The binding site on this target, an ArnR1-like winged helix-turn-helix domain-containing protein from a marine sediment metagenome, poses a mixed chemical problem. Its helices offer greasy side chains beside lysines and arginines, while its loops expose prolines and backbone groups able to hydrogen bond. An 87-residue minibinder must meet all of these, mostly with its first helix.

Target sequence: MLTETERAVLEEIGTKSPQTLAQLKRNLDPNPMVGTETILGGLKRLRSVLEELVAKGLLSSQQDSGAPTKYSITAKGMRELNS

Starting binder: SLEDLSPDDLAELADLDLWYGAQYVRQLAEGDPEVEEEIEEEVEEEKEEAEAEAGEGDEQERLIRRIRRIQRRIRRLVRRVRRRLAA

Predicted complex (target, then binder):
Amino acid sequence: MLTETERAVLEEIGTKSPQTLAQLKRNLDPNPMVGTETILGGLKRLRSVLEELVAKGLLSSQQDSGAPTKYSITAKGMRELNS
Amino acid sequence: SLEDLSPDDLAELADLDLWYGAQYVRQLAEGDPEVEEEIEEEVEEEKEEAEAEAGEGDEQERLIRRIRRIQRRIRRLVRRVRRRLAA
Repeated sequence: MLTETERAVLEEIGTKSPQTLAQLKRNLDPNPMVGTETILGGLKRLRSVLEELVAKGLLSSQQDSGAPTKYSITAKGMRELNS
Repeated sequence: SLEDLSPDDLAELADLDLWYGAQYVRQLAEGDPEVEEEIEEEVEEEKEEAEAEAGEGDEQERLIRRIRRIQRRIRRLVRRVRRRLAA
């Protein structure tokens, strides 16, 4: 069973795939914010959600040499969104 | 602290600091086209400076410097906008 946050993340990646962590953060939380520590806190929370979704097989991740990690929705993830 | 973050995390954070900072300045300025031009100039200058530093020295230290520079650029822009609003 997905939390509300996990579902929101999965829905966003289902709309646009692949995405990096920074792209996801901006898309999920577009309102202006300031303060590096506030942004870092949000980044850490989002990373935790992404890693859980990868562990559940709903997302996959790939990192090419010298590039940030990109997250993509899997077929299982698409089925979860449509259920 | 920034020193505890991996280079990948620092790069992501730098991108977010720049983007969110620029969005904050845009909101504060309520779409003033002169401010928008200033933001675009600062963002482009930051990209150019980061590219010039690429591959030099310790990646973590370089990225922390980038984050600090972004913070200074955003503070400068906010101060300029606030002066315009006060005038």

All structures and outcomes here are computed rather than measured, so every ranking is a prediction about binding. Each trial edits the binder and is compared with the parent, the best design so far.

## Trial 1: D17L

Binder D17 hydrogen bonds to target T36 and rests against it. What happens when leucine takes its place?

Result: The design ranks higher, and L17 is carried forward. It gives up the hydrogen bond but touches both T36 and I39 of the target. This largely nonpolar patch probably suits a hydrocarbon better than a charge that is costly to strip of water.

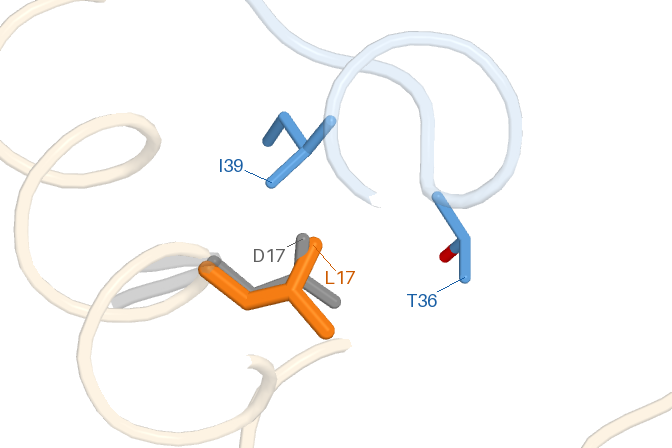
D17L beside target T36 and I39, with the old side chain gray, the new one orange and target residues blue. Throughout, dashed lines are the polar contacts of just the one model drawn; the description keeps to bonds found in a majority of the models.

## Trial 2: D8E

Binder D8 hydrogen bonds to target Q63. Does lengthening the acid by one carbon matter?

Result: The rank is about the same, and the parent stays. E8 bonds instead to the side chain and backbone of target T69, apparently an even trade.

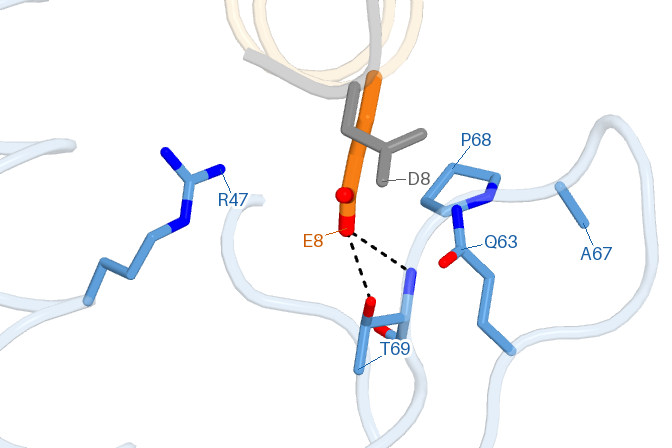
D8E among target R47, Q63, P68 and T69.

## Trial 3: L16A

Binder L16 lies against target A22, K25, R26, I39 and L43. How does the much smaller alanine compare?

Result: It ranks level with the parent and is not kept. A16 touches only target L43, but binder L13 now reaches L43 and binder Y20 reaches target R26. These neighbors may compensate.

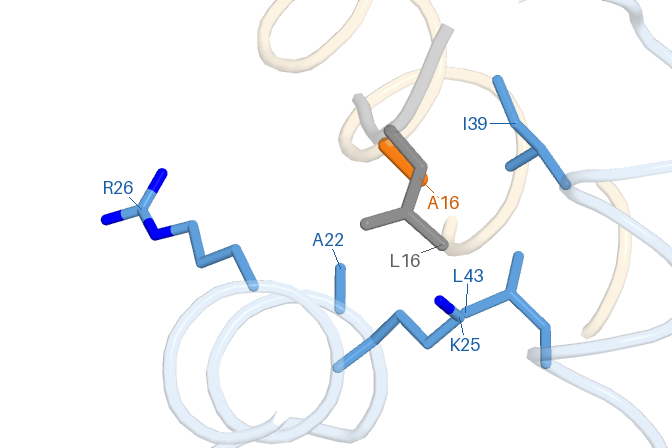
L16A with target A22, K25, R26, I39 and L43.

## Trial 4: Q23A

Binder Q23 leans on target P32. What follows from trimming it to alanine?

Result: The rank hardly moves, so Q23 remains. Alanine still touches P32, suggesting that the glutamine's amide adds little.

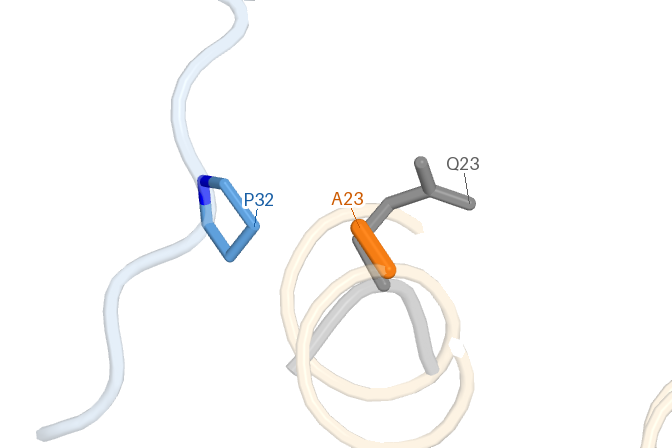
Q23A next to target P32.

## Trial 5: D9E and Q27R

Binder D9 forms a salt bridge with target R47, and binder Q27 touches target P32. How does the design fare with a longer acid and a new positive charge?

Result: It ranks far lower and is discarded. The model cannot place the binder with confidence, so there are no contacts to explain the drop, and either edit or both could be responsible.

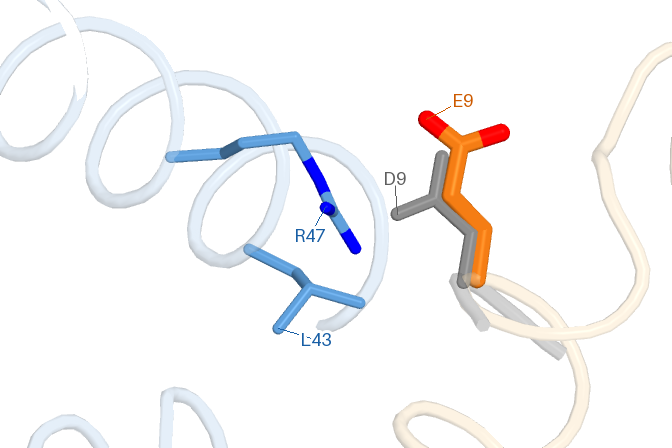
D9E near target L43 and R47.

## Trial 6: E12N

Binder E12 touches target L21 and hydrogen bonds to the backbone of target A22. What does a shorter, neutral amide do here?

Result: The design ranks far higher and becomes the parent. N12 keeps the backbone bond and settles against A22, while binder D8 gains bonds to target T69. Asparagine plausibly supplies the bond at a better distance, without burying a charge.

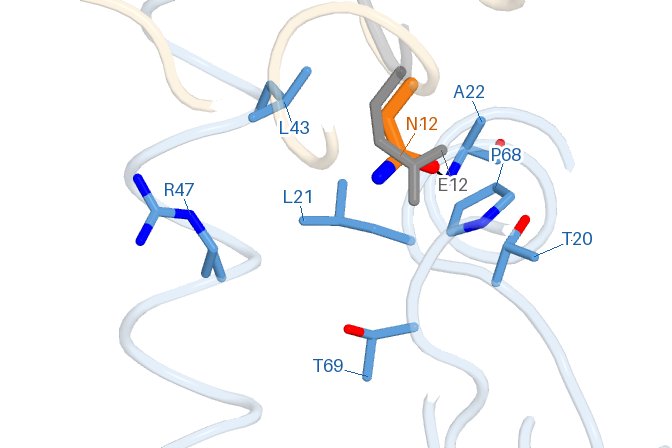
E12N among target L21, A22, L43 and T69.

## Trial 7: N12S

Binder N12 both bonds to and rests on target A22. How does serine, smaller but still polar, compare?

Result: Serine ranks far lower, and N12 stays. S12 touches target L43 but loses both contacts with A22, probably because it is too short to reach.

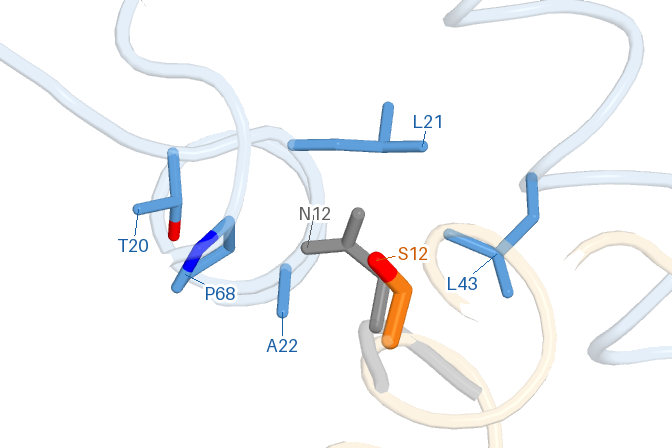
N12S near target L21, A22 and L43.

## Trial 8: Y20W

Binder Y20 hydrogen bonds to the backbone of target K25 and D29 and to the K25 side chain. It also lies against target K25, P32, M33 and I39. What is the effect of a larger ring?

Result: The variant ranks far lower and is dropped. W20 touches the same four residues but makes none of the hydrogen bonds. Losing these with no polar contact in return is the likely cost.

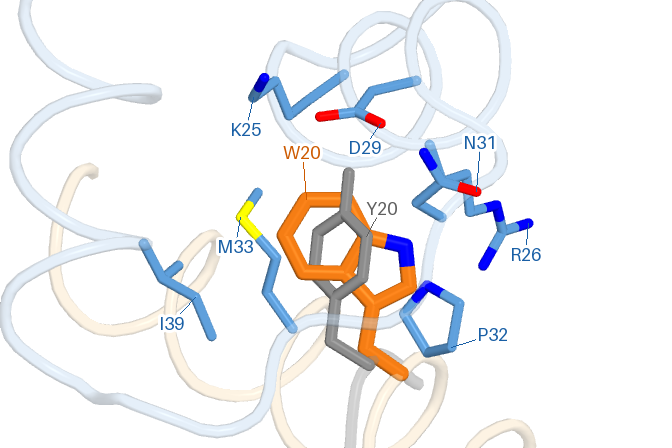
Y20W with target K25, D29, P32, M33 and I39.

## Trial 9: Y20F

Binder Y20 bonds to target K25 and D29 through its hydroxyl. What if only that group is removed?

Result: This design also ranks far lower, leaving the parent in place. F20 still touches target K25, M33 and I39 but forms no hydrogen bonds. A ring alone seems a poor match for this partly polar pocket.

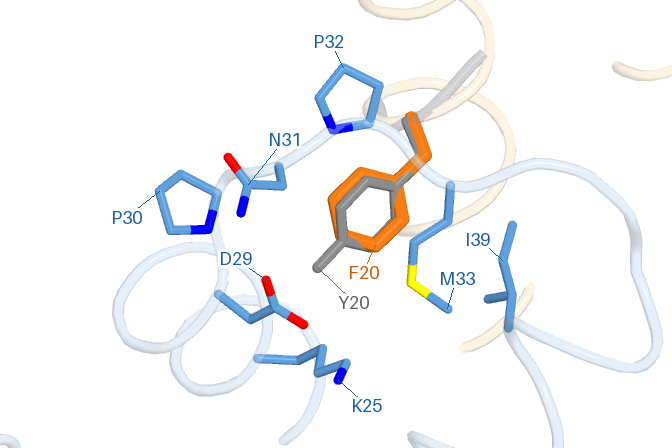
Y20F with target K25, D29, M33 and I39.

## Trial 10: N12S and L13F

Binder N12 bonds to target A22, and binder L13 sits on target I39 and L40. How does serine at 12 fare alongside phenylalanine at 13?

Result: The pair ranks far lower and is set aside. F13 spreads over target T36, I39, L40 and L43, while S12 only grazes the target. N12S alone causes a large drop, so F13 offers no rescue, but its own effect is unknown.

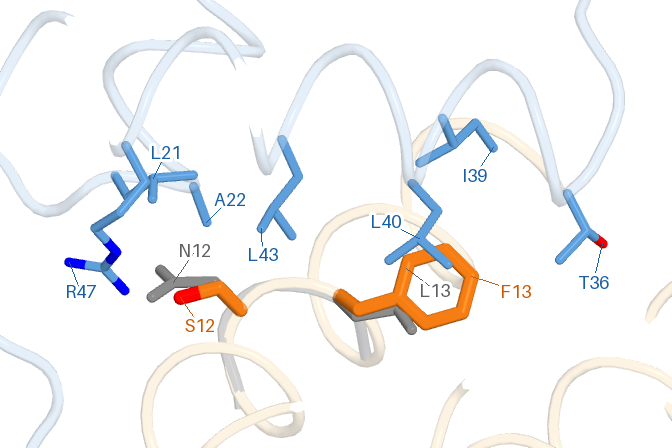
N12S and L13F near target A22, T36, I39, L40 and L43.

## Trial 11: L16S and Y24F

In this parent, binder L16 contacts target A22, K25, I39 and L43, and binder Y24 touches target V34. What comes of moving a hydroxyl in at 16, with a smaller side chain, and taking one away at 24?

Result: The design ranks higher, and both edits are kept. S16 makes only faint contact, and F24 stays on V34. Binder N12 gains target L21, binder L13 trades target I39 for L43, and binder Y20 loses its bond to the K25 side chain. Less bulk may let the helix reseat, or phenylalanine may suit valine better, but neither edit is tested alone.

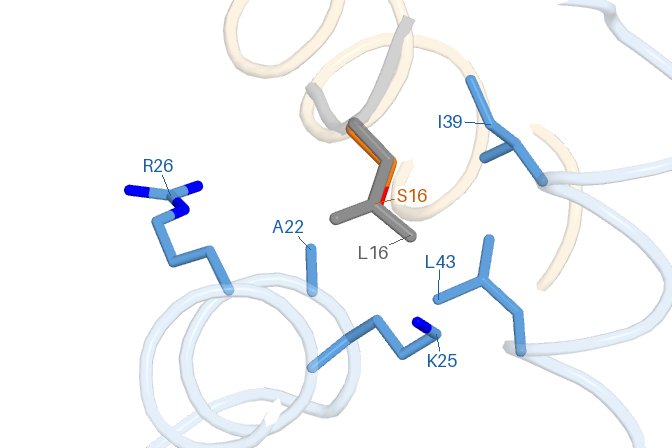
L16S with target A22, K25, R26, I39 and L43.

## Trial 12: D8Y and L13H

Binder D8 now forms a salt bridge with target R47 and bonds to target T69, while binder L13 covers target T36, L40 and L43. What do two polar rings do in their place?

Result: They rank far lower, and neither is kept. Y8 touches target L21, R47 and T69 and bonds to target Y71, but the salt bridge is gone. H13 touches target I39 and L40. The lost charge pair, a polar ring on a greasy patch, or both may be responsible.

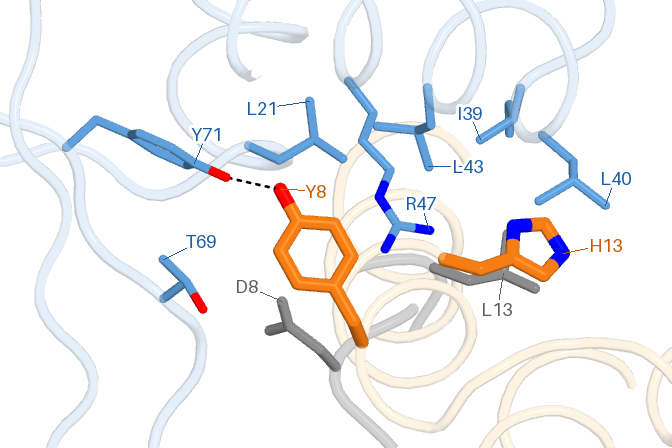
D8Y and L13H among target L21, I39, L40, R47, T69 and Y71.

## Trial 13: A11F

Binder A11 touches target P68. Does a large aromatic side chain change things?

Result: The rank is essentially unchanged, and A11 stays. F11 meets only the same proline, so its extra surface probably goes unused. A new salt bridge from binder D15 to target R26 brings no net gain.

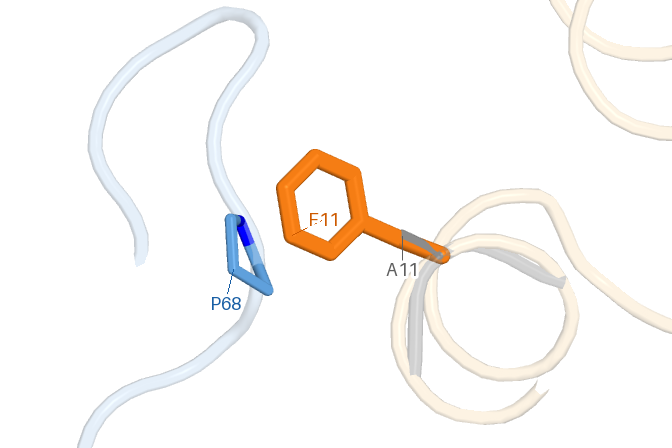
A11F beside target P68.

## Trial 14: Y20E

Binder Y20 retains its bonds to the backbone of target K25 and D29 and lies against target K25, M33 and I39. How does an acid compare?

Result: It ranks about even with the parent, which is retained. E20 forms a salt bridge with K25, bonds to the M33 backbone and touches target P32 and I39. These new polar contacts appear to replace those of tyrosine.

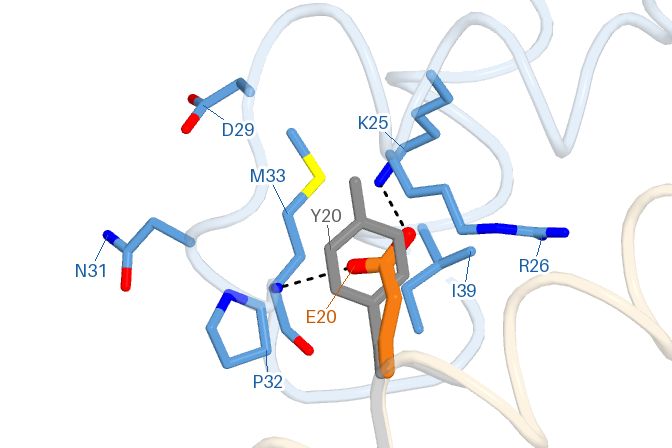
Y20E with target K25, P32, M33 and I39.

## Trial 15: Y20K

Binder Y20 occupies the pocket between target K25 and M33. What about a positive charge there?

Result: Lysine ranks far lower and is rejected. K20 bonds to the backbone of target D29 and N31 and touches target M33 and I39, but loses K25. Repulsion from that lysine probably outweighs the new bonds.

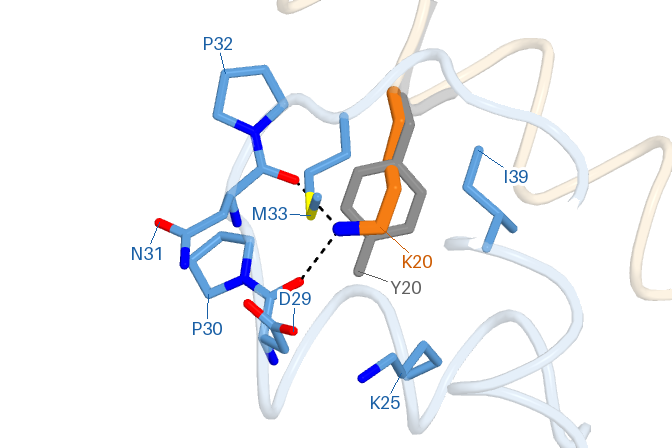
Y20K with target K25, D29, N31, M33 and I39.

## Trial 16: Y20G

Binder Y20 provides both backbone bonds and nonpolar contact around target K25. What happens with no side chain at all?

Result: The design ranks lower, and Y20 stays. G20 scarcely meets the target, and binder L13 and L17 lose contacts too. The empty pocket likely accounts for the drop, though the contacts do not explain why it is milder than with phenylalanine or tryptophan.

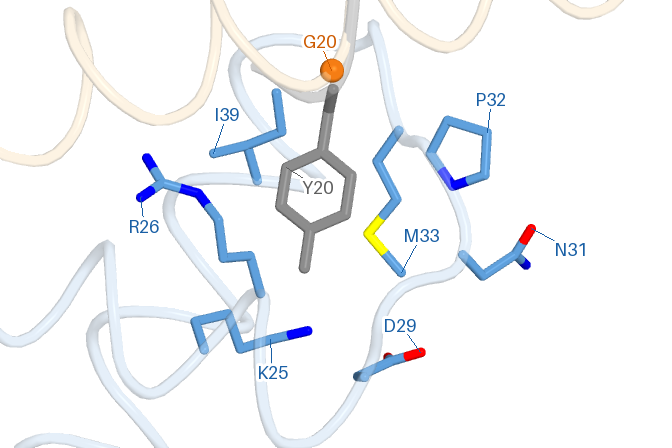
Y20G near target K25, P32 and M33.

## What this target wants

The best design comes from trial 11 and carries E12N, L16S, D17L and Y24F. It ranks far higher than the start, with a confidently predicted interface.

Final binder: SLEDLSPDDLANLADSLLWYGAQFVRQLAEGDPEVEEEIEEEVEEEKEEAEAEAGEGDEQERLIRRIRRIQRRIRRLVRRVRRRLAA

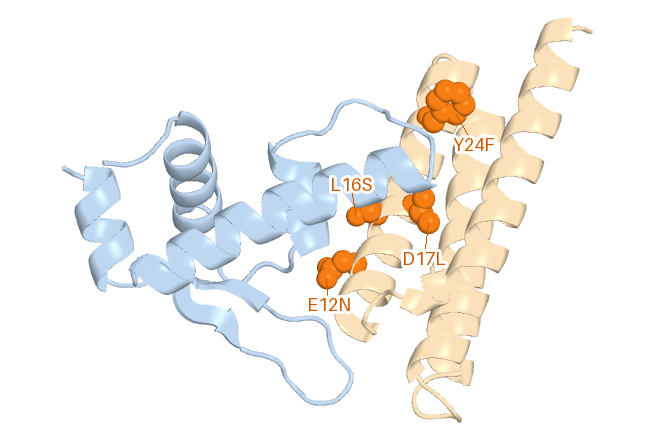
The final complex, with the target pale blue, the binder pale orange and side chains changed from the start as orange spheres.

The predictions favor asparagine at binder position 12, bonded to the backbone of target A22, and leucine over aspartate at 17, beside target T36. At binder position 20 they favor a polar partner for target K25, either tyrosine or glutamate.

The best model also sets binder D8 and D9 against target R47, binder L13 on target T36, L40 and L43, and binder F24 on target V34, although their individual contributions are not isolated. Binder positions 16 and 23 tolerate small side chains, and bulk at 11 adds nothing evident.

The predictions argue against serine at 12 and against phenylalanine, tryptophan, lysine or glycine at 20. They also disfavor D9E with Q27R and D8Y with L13H, each judged only as a pair.